Scientist: The surface this minibinder covers takes in strands, a neighboring loop and a helical face of a cyanobacterial HicA family addiction module toxin.

The target sequence is: MSRTITFAELEKLLLKLGFTALPTTGNHQVFKHQGSGALVVLPDYLKQAWVDTTHLVAVRRILLEYELLKEESFDLFFAKIPS

The starting binder sequence is: MEALANAAADLLLPGYTKRQRREFLRSLARSLGLSEEEYRELERGFRRKYEELAREFPEDVNDED

Predicted structure:
Amino acid sequence: MSRTITFAELEKLLLKLGFTALPTTGNHQVFKHQGSGALVVLPDYLKQAWVDTTHLVAVRRILLEYELLKEESFDLFFAKIPS
Amino acid sequence: MEALANAAADLLLPGYTKRQRREFLRSLARSLGLSEEEYRELERGFRRKYEELAREFPEDVNDED
Repeated sequence: MSRTITFAELEKLLLKLGFTALPTTGNHQVFKHQGSGALVVLPDYLKQAWVDTTHLVAVRRILLEYELLKEESFDLFFAKIPS
Repeated sequence: MEALANAAADLLLPGYTKRQRREFLRSLARSLGLSEEEYRELERGFRRKYEELAREFPEDVNDED
């Protein structure tokens, strides 16, 4: 079962967790969590585009590694994505 | 630079060839304005983390060029 969200929804979660978008001159989306120094890197997405599940897995790994989101909370938001 | 390398390695593990990963890193470095030295450091950090993730998730590794 594919579980995915739009980029707008993912961005909203990241901002809520304390990430800020970094300016780039290319086709990348970069977010930084200033408190922990964690970074999330994604290719350029339109706001309404569905985020690739492999990219969601990557985001999940980073959020869990830096303890920015508890595993069960992430699973509730994005469904159970293998780590 | 470590955080950036880690983020790139997590993103690029599944579904990207070696060439695509290299091209992504160069493009990312340009978009962030990294110096040559910073790019080399990024590449080294990326390789370390990618190899770590590849050992953990060998089924996701793509060795194509």

How is each swap judged?

Colleague: All structures and outcomes here come from computation, with nothing measured at the bench. Each candidate is compared with the parent sequence, meaning the best design so far.

Scientist: In the binder's first helix, Asp10 forms a salt bridge with target Arg61, touches Ile62 and lies near Glu65. Is binding lost with D10K?

Colleague: No, predicted binding improves, and this becomes the parent sequence. Lys10 rests against target Ala58, Arg61 and Ile62 and pairs with Glu65, probably turning repulsion into attraction. Binder Asn6 and Ser27 also gain hydrogen bonds to target Glu65 and His28 respectively, and binder Asp60 pairs with target Arg61.

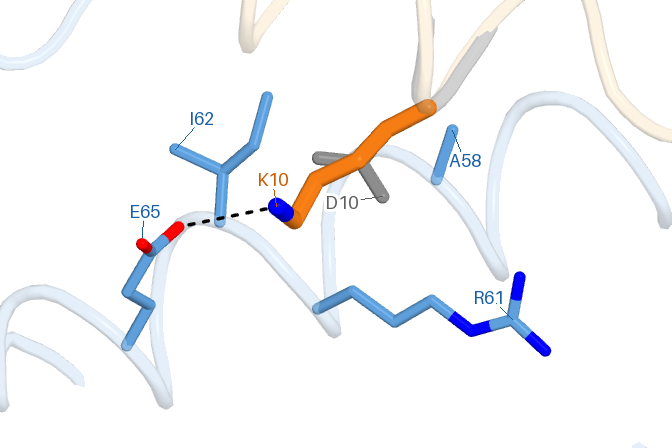
D10K beside target Ala58, Arg61, Ile62 and Glu65, with the old side chain gray, the new one orange and target residues blue. Dashes in these pictures mark polar contacts in a single prediction; the text goes by what most predictions agree on, which may be fewer bonds.

Scientist: Ser31, in the binder's second helix, hydrogen-bonds to target Thr25 and His28. If the parent sequence acquires S31E, which way does binding move?

Colleague: Probably nowhere; the prediction stays flat, so serine remains. Glu31 hydrogen-bonds along the target backbone from Thr25 to His28, but binder Ser27 loses its bond to His28. The cost of taking a carboxylate out of water may offset the gains.

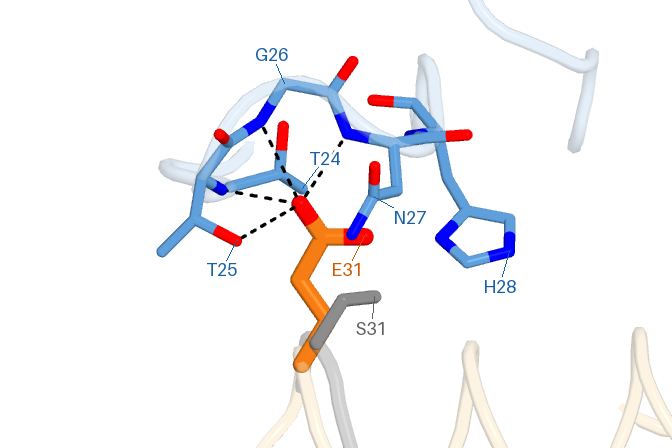
S31E with target residues Thr24 through His28.

Scientist: Binder loop residue Phe57 leans on target Arg61. Tell me whether F57Y leaves the binder holding the target more or less tightly.

Colleague: Neither; modelled binding looks about equal, and the swap is not kept. Tyrosine meets the same arginine, and its hydroxyl apparently adds little.

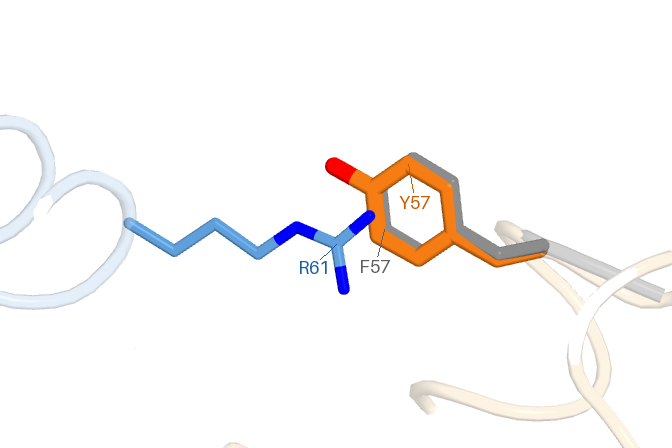
F57Y beside target Arg61.

Scientist: Ala7, in the binder's first helix, sits against target strand residues Leu39, Val40 and Val41. Is the A7Y candidate a stronger binder than the parent sequence?

Colleague: No, it is predicted to be far weaker, so alanine stays. No reliable bound arrangement emerges, leaving the new contacts unknown. The ring is probably too large for the space between helix and strand.

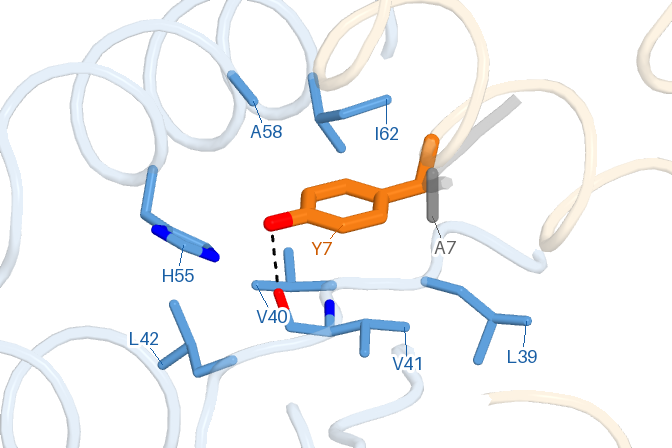
A7Y among target residues including Leu39, Val40, Val41 and Ile62.

Scientist: Is binding lost with A7S, at that same strand-facing alanine?

Colleague: No, it's preserved in the prediction, and the parent sequence stands. Ser7 hydrogen-bonds to the backbone of target Leu39 and Val41, while binder Leu11 loses contact with Val41. Serine seems small enough to fit, without a net benefit.

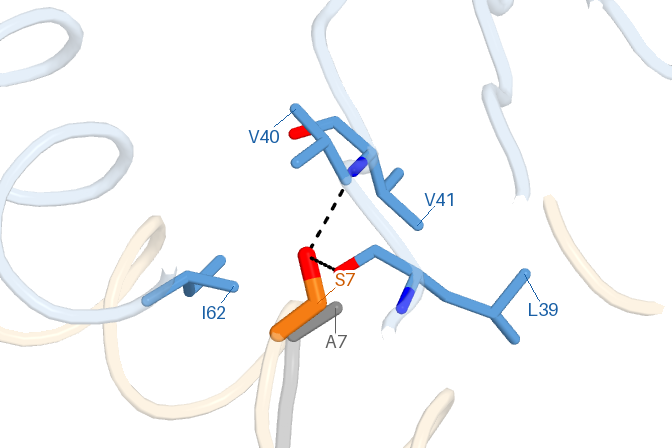
A7S with target Leu39, Val40, Val41 and Ile62.

Scientist: Tyr16, in a binder loop, hydrogen-bonds to target His55. Supposing the parent sequence takes on Y16E, where does binding go?

Colleague: Sharply downward, by the computation, so tyrosine stays. Glu16 finds no stable partner and the binder shifts, with its Ala7 leaving target Val40 and its Phe24 leaving target Pro43. Tyrosine's reach may help hold the binder in position.

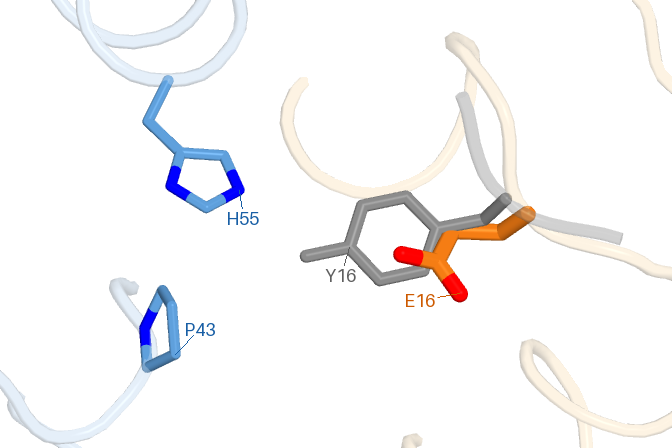
Y16E near target Pro43 and His55.

Scientist: Phe24, in the binder's second helix, contacts target His28, Val41 and Pro43. Tell me whether F24W strengthens or weakens the binder's hold on the target.

Colleague: Neither; expected binding is about the same, and phenylalanine remains. Trp24 keeps those contacts and adds target Leu42, while binder Ser27 loses its bond to target His28. There appears to be room for a larger ring, but no reward.

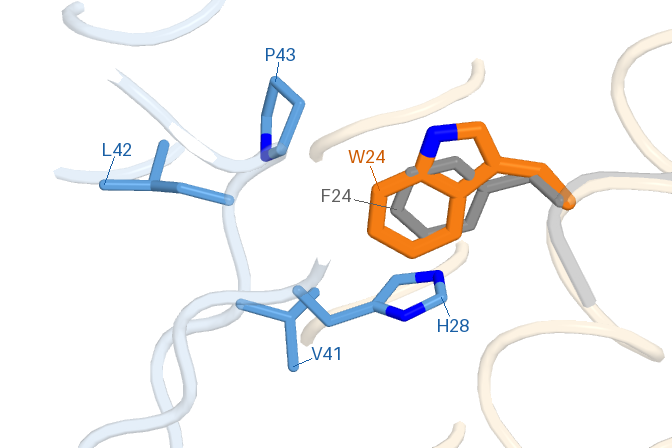
F24W with target His28, Val41, Leu42 and Pro43.

Scientist: Binder loop residue Pro14 touches target Thr54. Is the P14H candidate stronger than the parent sequence?

Colleague: Yes, it is predicted to be stronger, and the swap carries forward. His14 touches the same threonine, so the contacts don't explain the gain.

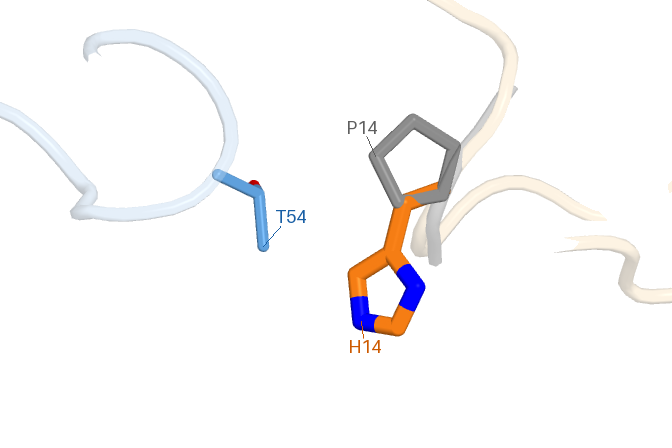
P14H beside target Thr54.

Scientist: Back at binder Ser31, which bonds to target Thr25 and His28 and touches Gly26, is binding lost with S31G?

Colleague: No, computed binding holds level, so the parent sequence is unchanged. Gly31 retains only the bond between its backbone and that of target Thr25. Together with the glutamate result, this suggests the side chain matters little.

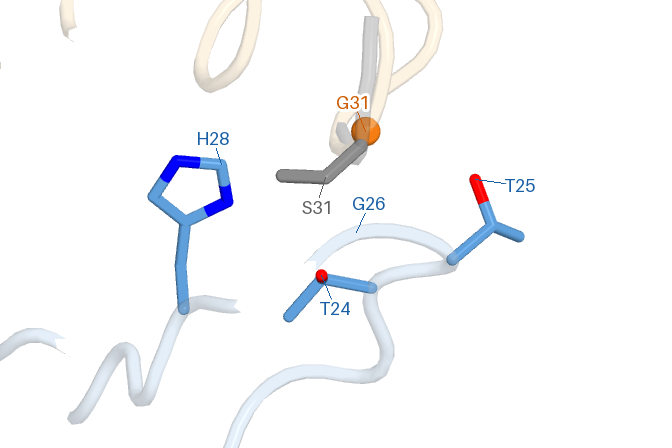
S31G with target Thr24, Thr25, Gly26 and His28.

Scientist: Leu13, in the binder's first helix, just grazes target Arg61. Which direction would binding move with L13F?

Colleague: Upward, according to the prediction, making this the new parent sequence. Phe13 still only brushes the arginine, but binder His14 gains a hydrogen bond to it. The benefit may be indirect, through the positioning of that neighbor.

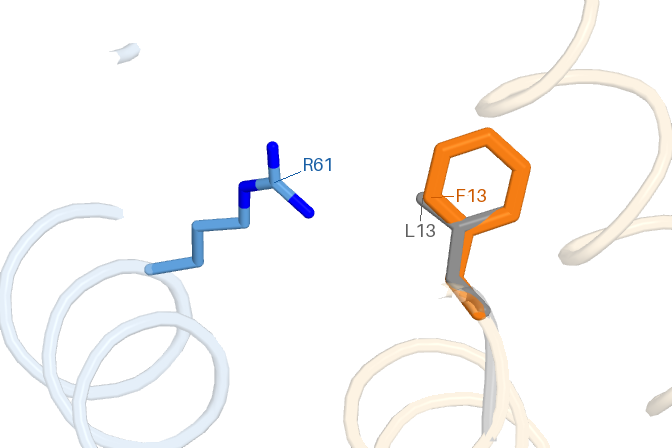
L13F near target Arg61.

Scientist: Consider binder Tyr16 again, with its bond to target His55. Tell me whether the Y16Q candidate binds the target better or worse than the parent sequence.

Colleague: Worse, as modelled, so the swap is dropped. Gln16 makes no lasting target contact, and binder Phe24 again loses target Pro43. Since glutamine is neutral, charge alone is unlikely to explain the losses here; both replacements lack tyrosine's long, rigid shape.

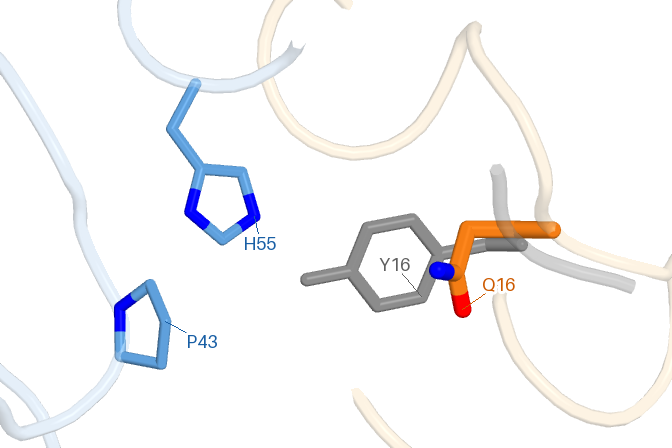
Y16Q near target Pro43 and His55.

Scientist: Leu11, in the binder's first helix, nestles against target Val41, Leu42, Pro43 and His55. Does the L11I candidate bind more strongly?

Colleague: No, its predicted binding is weaker, and leucine stays. Ile11 touches target His55 and Ala58 but gives up Val41, Leu42 and Pro43. Its shape probably fits the strand less well.

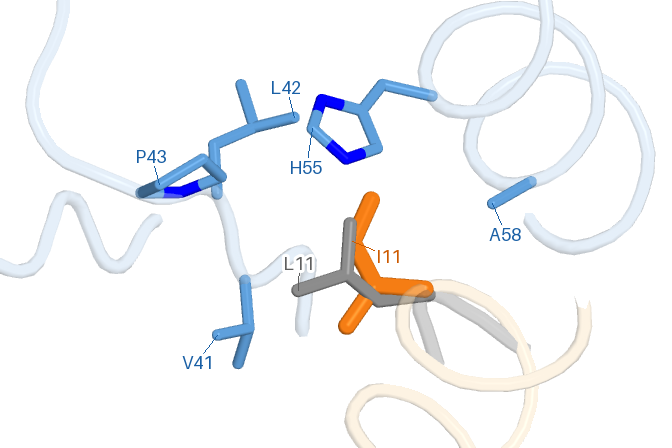
L11I with target Val41, Leu42, Pro43, His55 and Ala58.

Scientist: Binder Lys10 lies along target Ala58, Arg61 and Ile62 and pairs with Glu65. Is binding lost with K10N?

Colleague: Yes, computed binding declines, so lysine stays. Asn10 keeps the packing but lacks the salt bridge, which is the likely cause. Binder Lys49 pairs with target Glu65 instead, apparently without making up the difference.

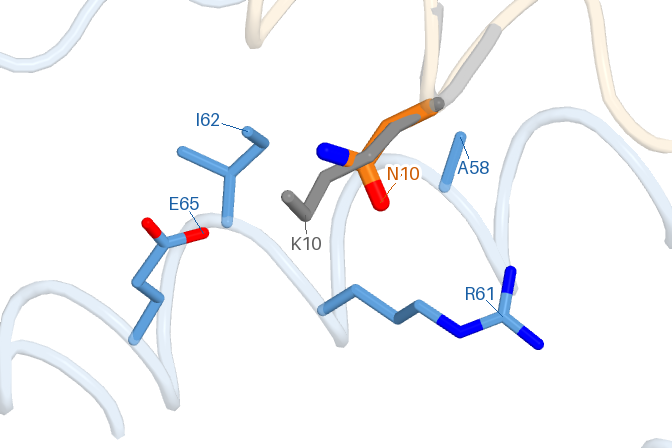
K10N with target Ala58, Arg61, Ile62 and Glu65.

Scientist: Leu53, in the binder's third helix, has only a glancing contact with target Arg61. If the parent sequence acquires L53W, which way does binding move?

Colleague: Steeply downward in the prediction, so leucine remains. Trp53 presses against the arginine, and binder His14 loses its hydrogen bond there. The bulky ring may disturb a more useful interaction than it supplies.

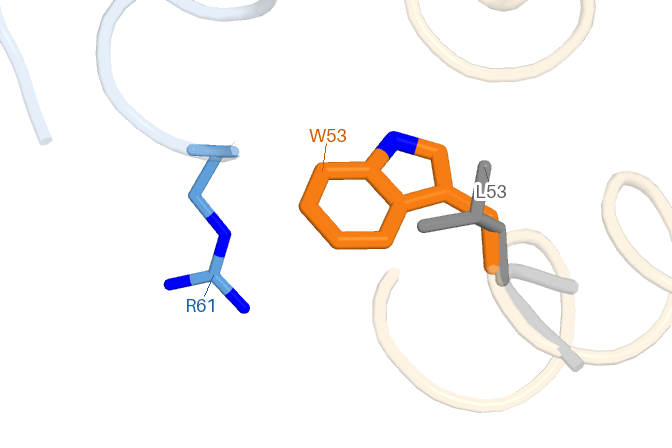
L53W beside target Arg61.

Scientist: Binder Phe57 now contacts target Arg61 and Ser83. Does the F57D candidate bind better or worse than the parent sequence?

Colleague: Worse, the modelling says, and the swap is set aside. Asp57 forms a salt bridge with target Arg61, but the ring's packing disappears, as does binder His14's bond to that arginine. With tyrosine tolerated, an aromatic face seems to suit this spot better than an opposite charge.

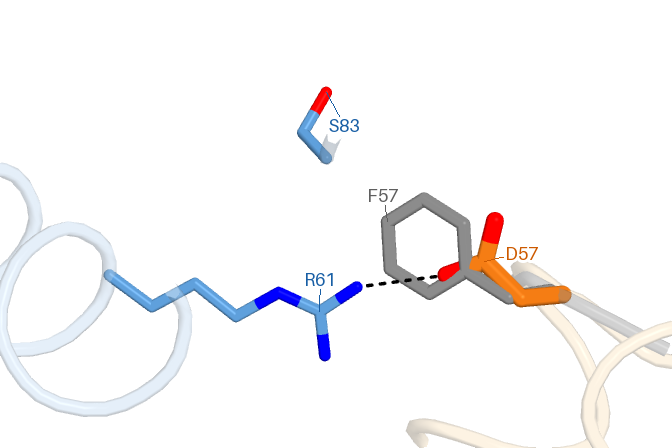
F57D with target Arg61 and Ser83.

Scientist: Return to binder Leu11, against target Val41, Leu42, Pro43 and His55. Is the L11V candidate stronger than the parent sequence?

Colleague: No, it is predicted to be roughly equivalent, so leucine stays. Val11 keeps all those partners except Pro43. Valine branches near the backbone just as isoleucine does, so what separates them is probably that valine stays in touch with the strand.

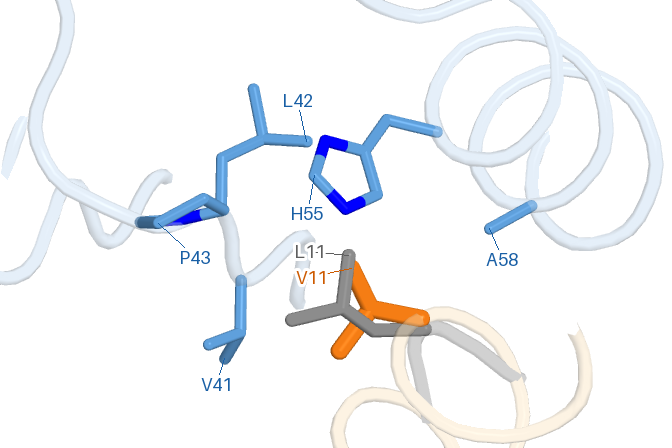
L11V with target Val41, Leu42, Pro43, His55 and Ala58.

Scientist: Binder Lys10 still bridges to target Glu65 and touches Ala58, Arg61 and Ile62. Is binding lost with K10S?

Colleague: Yes, predicted binding falls a long way, and lysine is retained. Ser10 reaches only target Ala58. Binder Asn6, Ser27 and Phe57 also lose interactions, although binder Lys49 picks up target Glu65. Losing packing as well as charge may explain why serine costs more than asparagine.

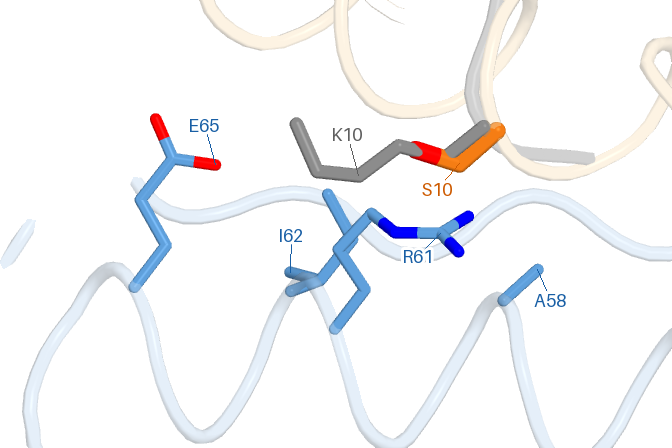
K10S with target Ala58, Arg61, Ile62 and Glu65.

Scientist: Which design comes out best overall?

Colleague: The one carrying D10K/L13F/P14H. It is predicted to bind far better than the starting design, and its interface is modelled with confidence.

Its sequence is: MEALANAAAKLLFHGYTKRQRREFLRSLARSLGLSEEEYRELERGFRRKYEELAREFPEDVNDED

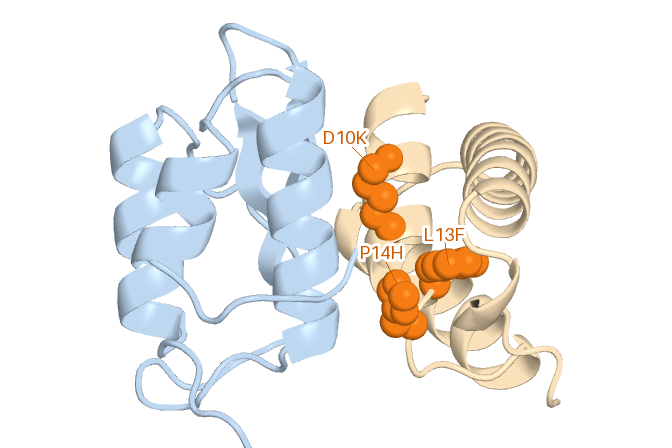
The whole final complex, with the target pale blue, the binder pale orange and the D10K/L13F/P14H side chains as orange spheres.

Scientist: What does this target want from a binder?

Colleague: The predictions favor a long, positive side chain at binder position 10, lying along the target helix and reaching its Glu65. Against the target strands, they favor a small residue at 7 and leucine or valine at 11, while either phenylalanine or tryptophan serves at 24. Tyrosine is preferred at 16, where it reaches target His55. Around target Arg61, they favor binder Phe13 and His14, with an aromatic ring at 57. Binder position 31 is tolerant.

They argue against large rings at binder positions 7 and 53, isoleucine at 11, shorter acidic or neutral residues at 10 and 16, and aspartate at 57. A new contact with target Arg61 looks like a poor trade when it costs binder His14 its hydrogen bond.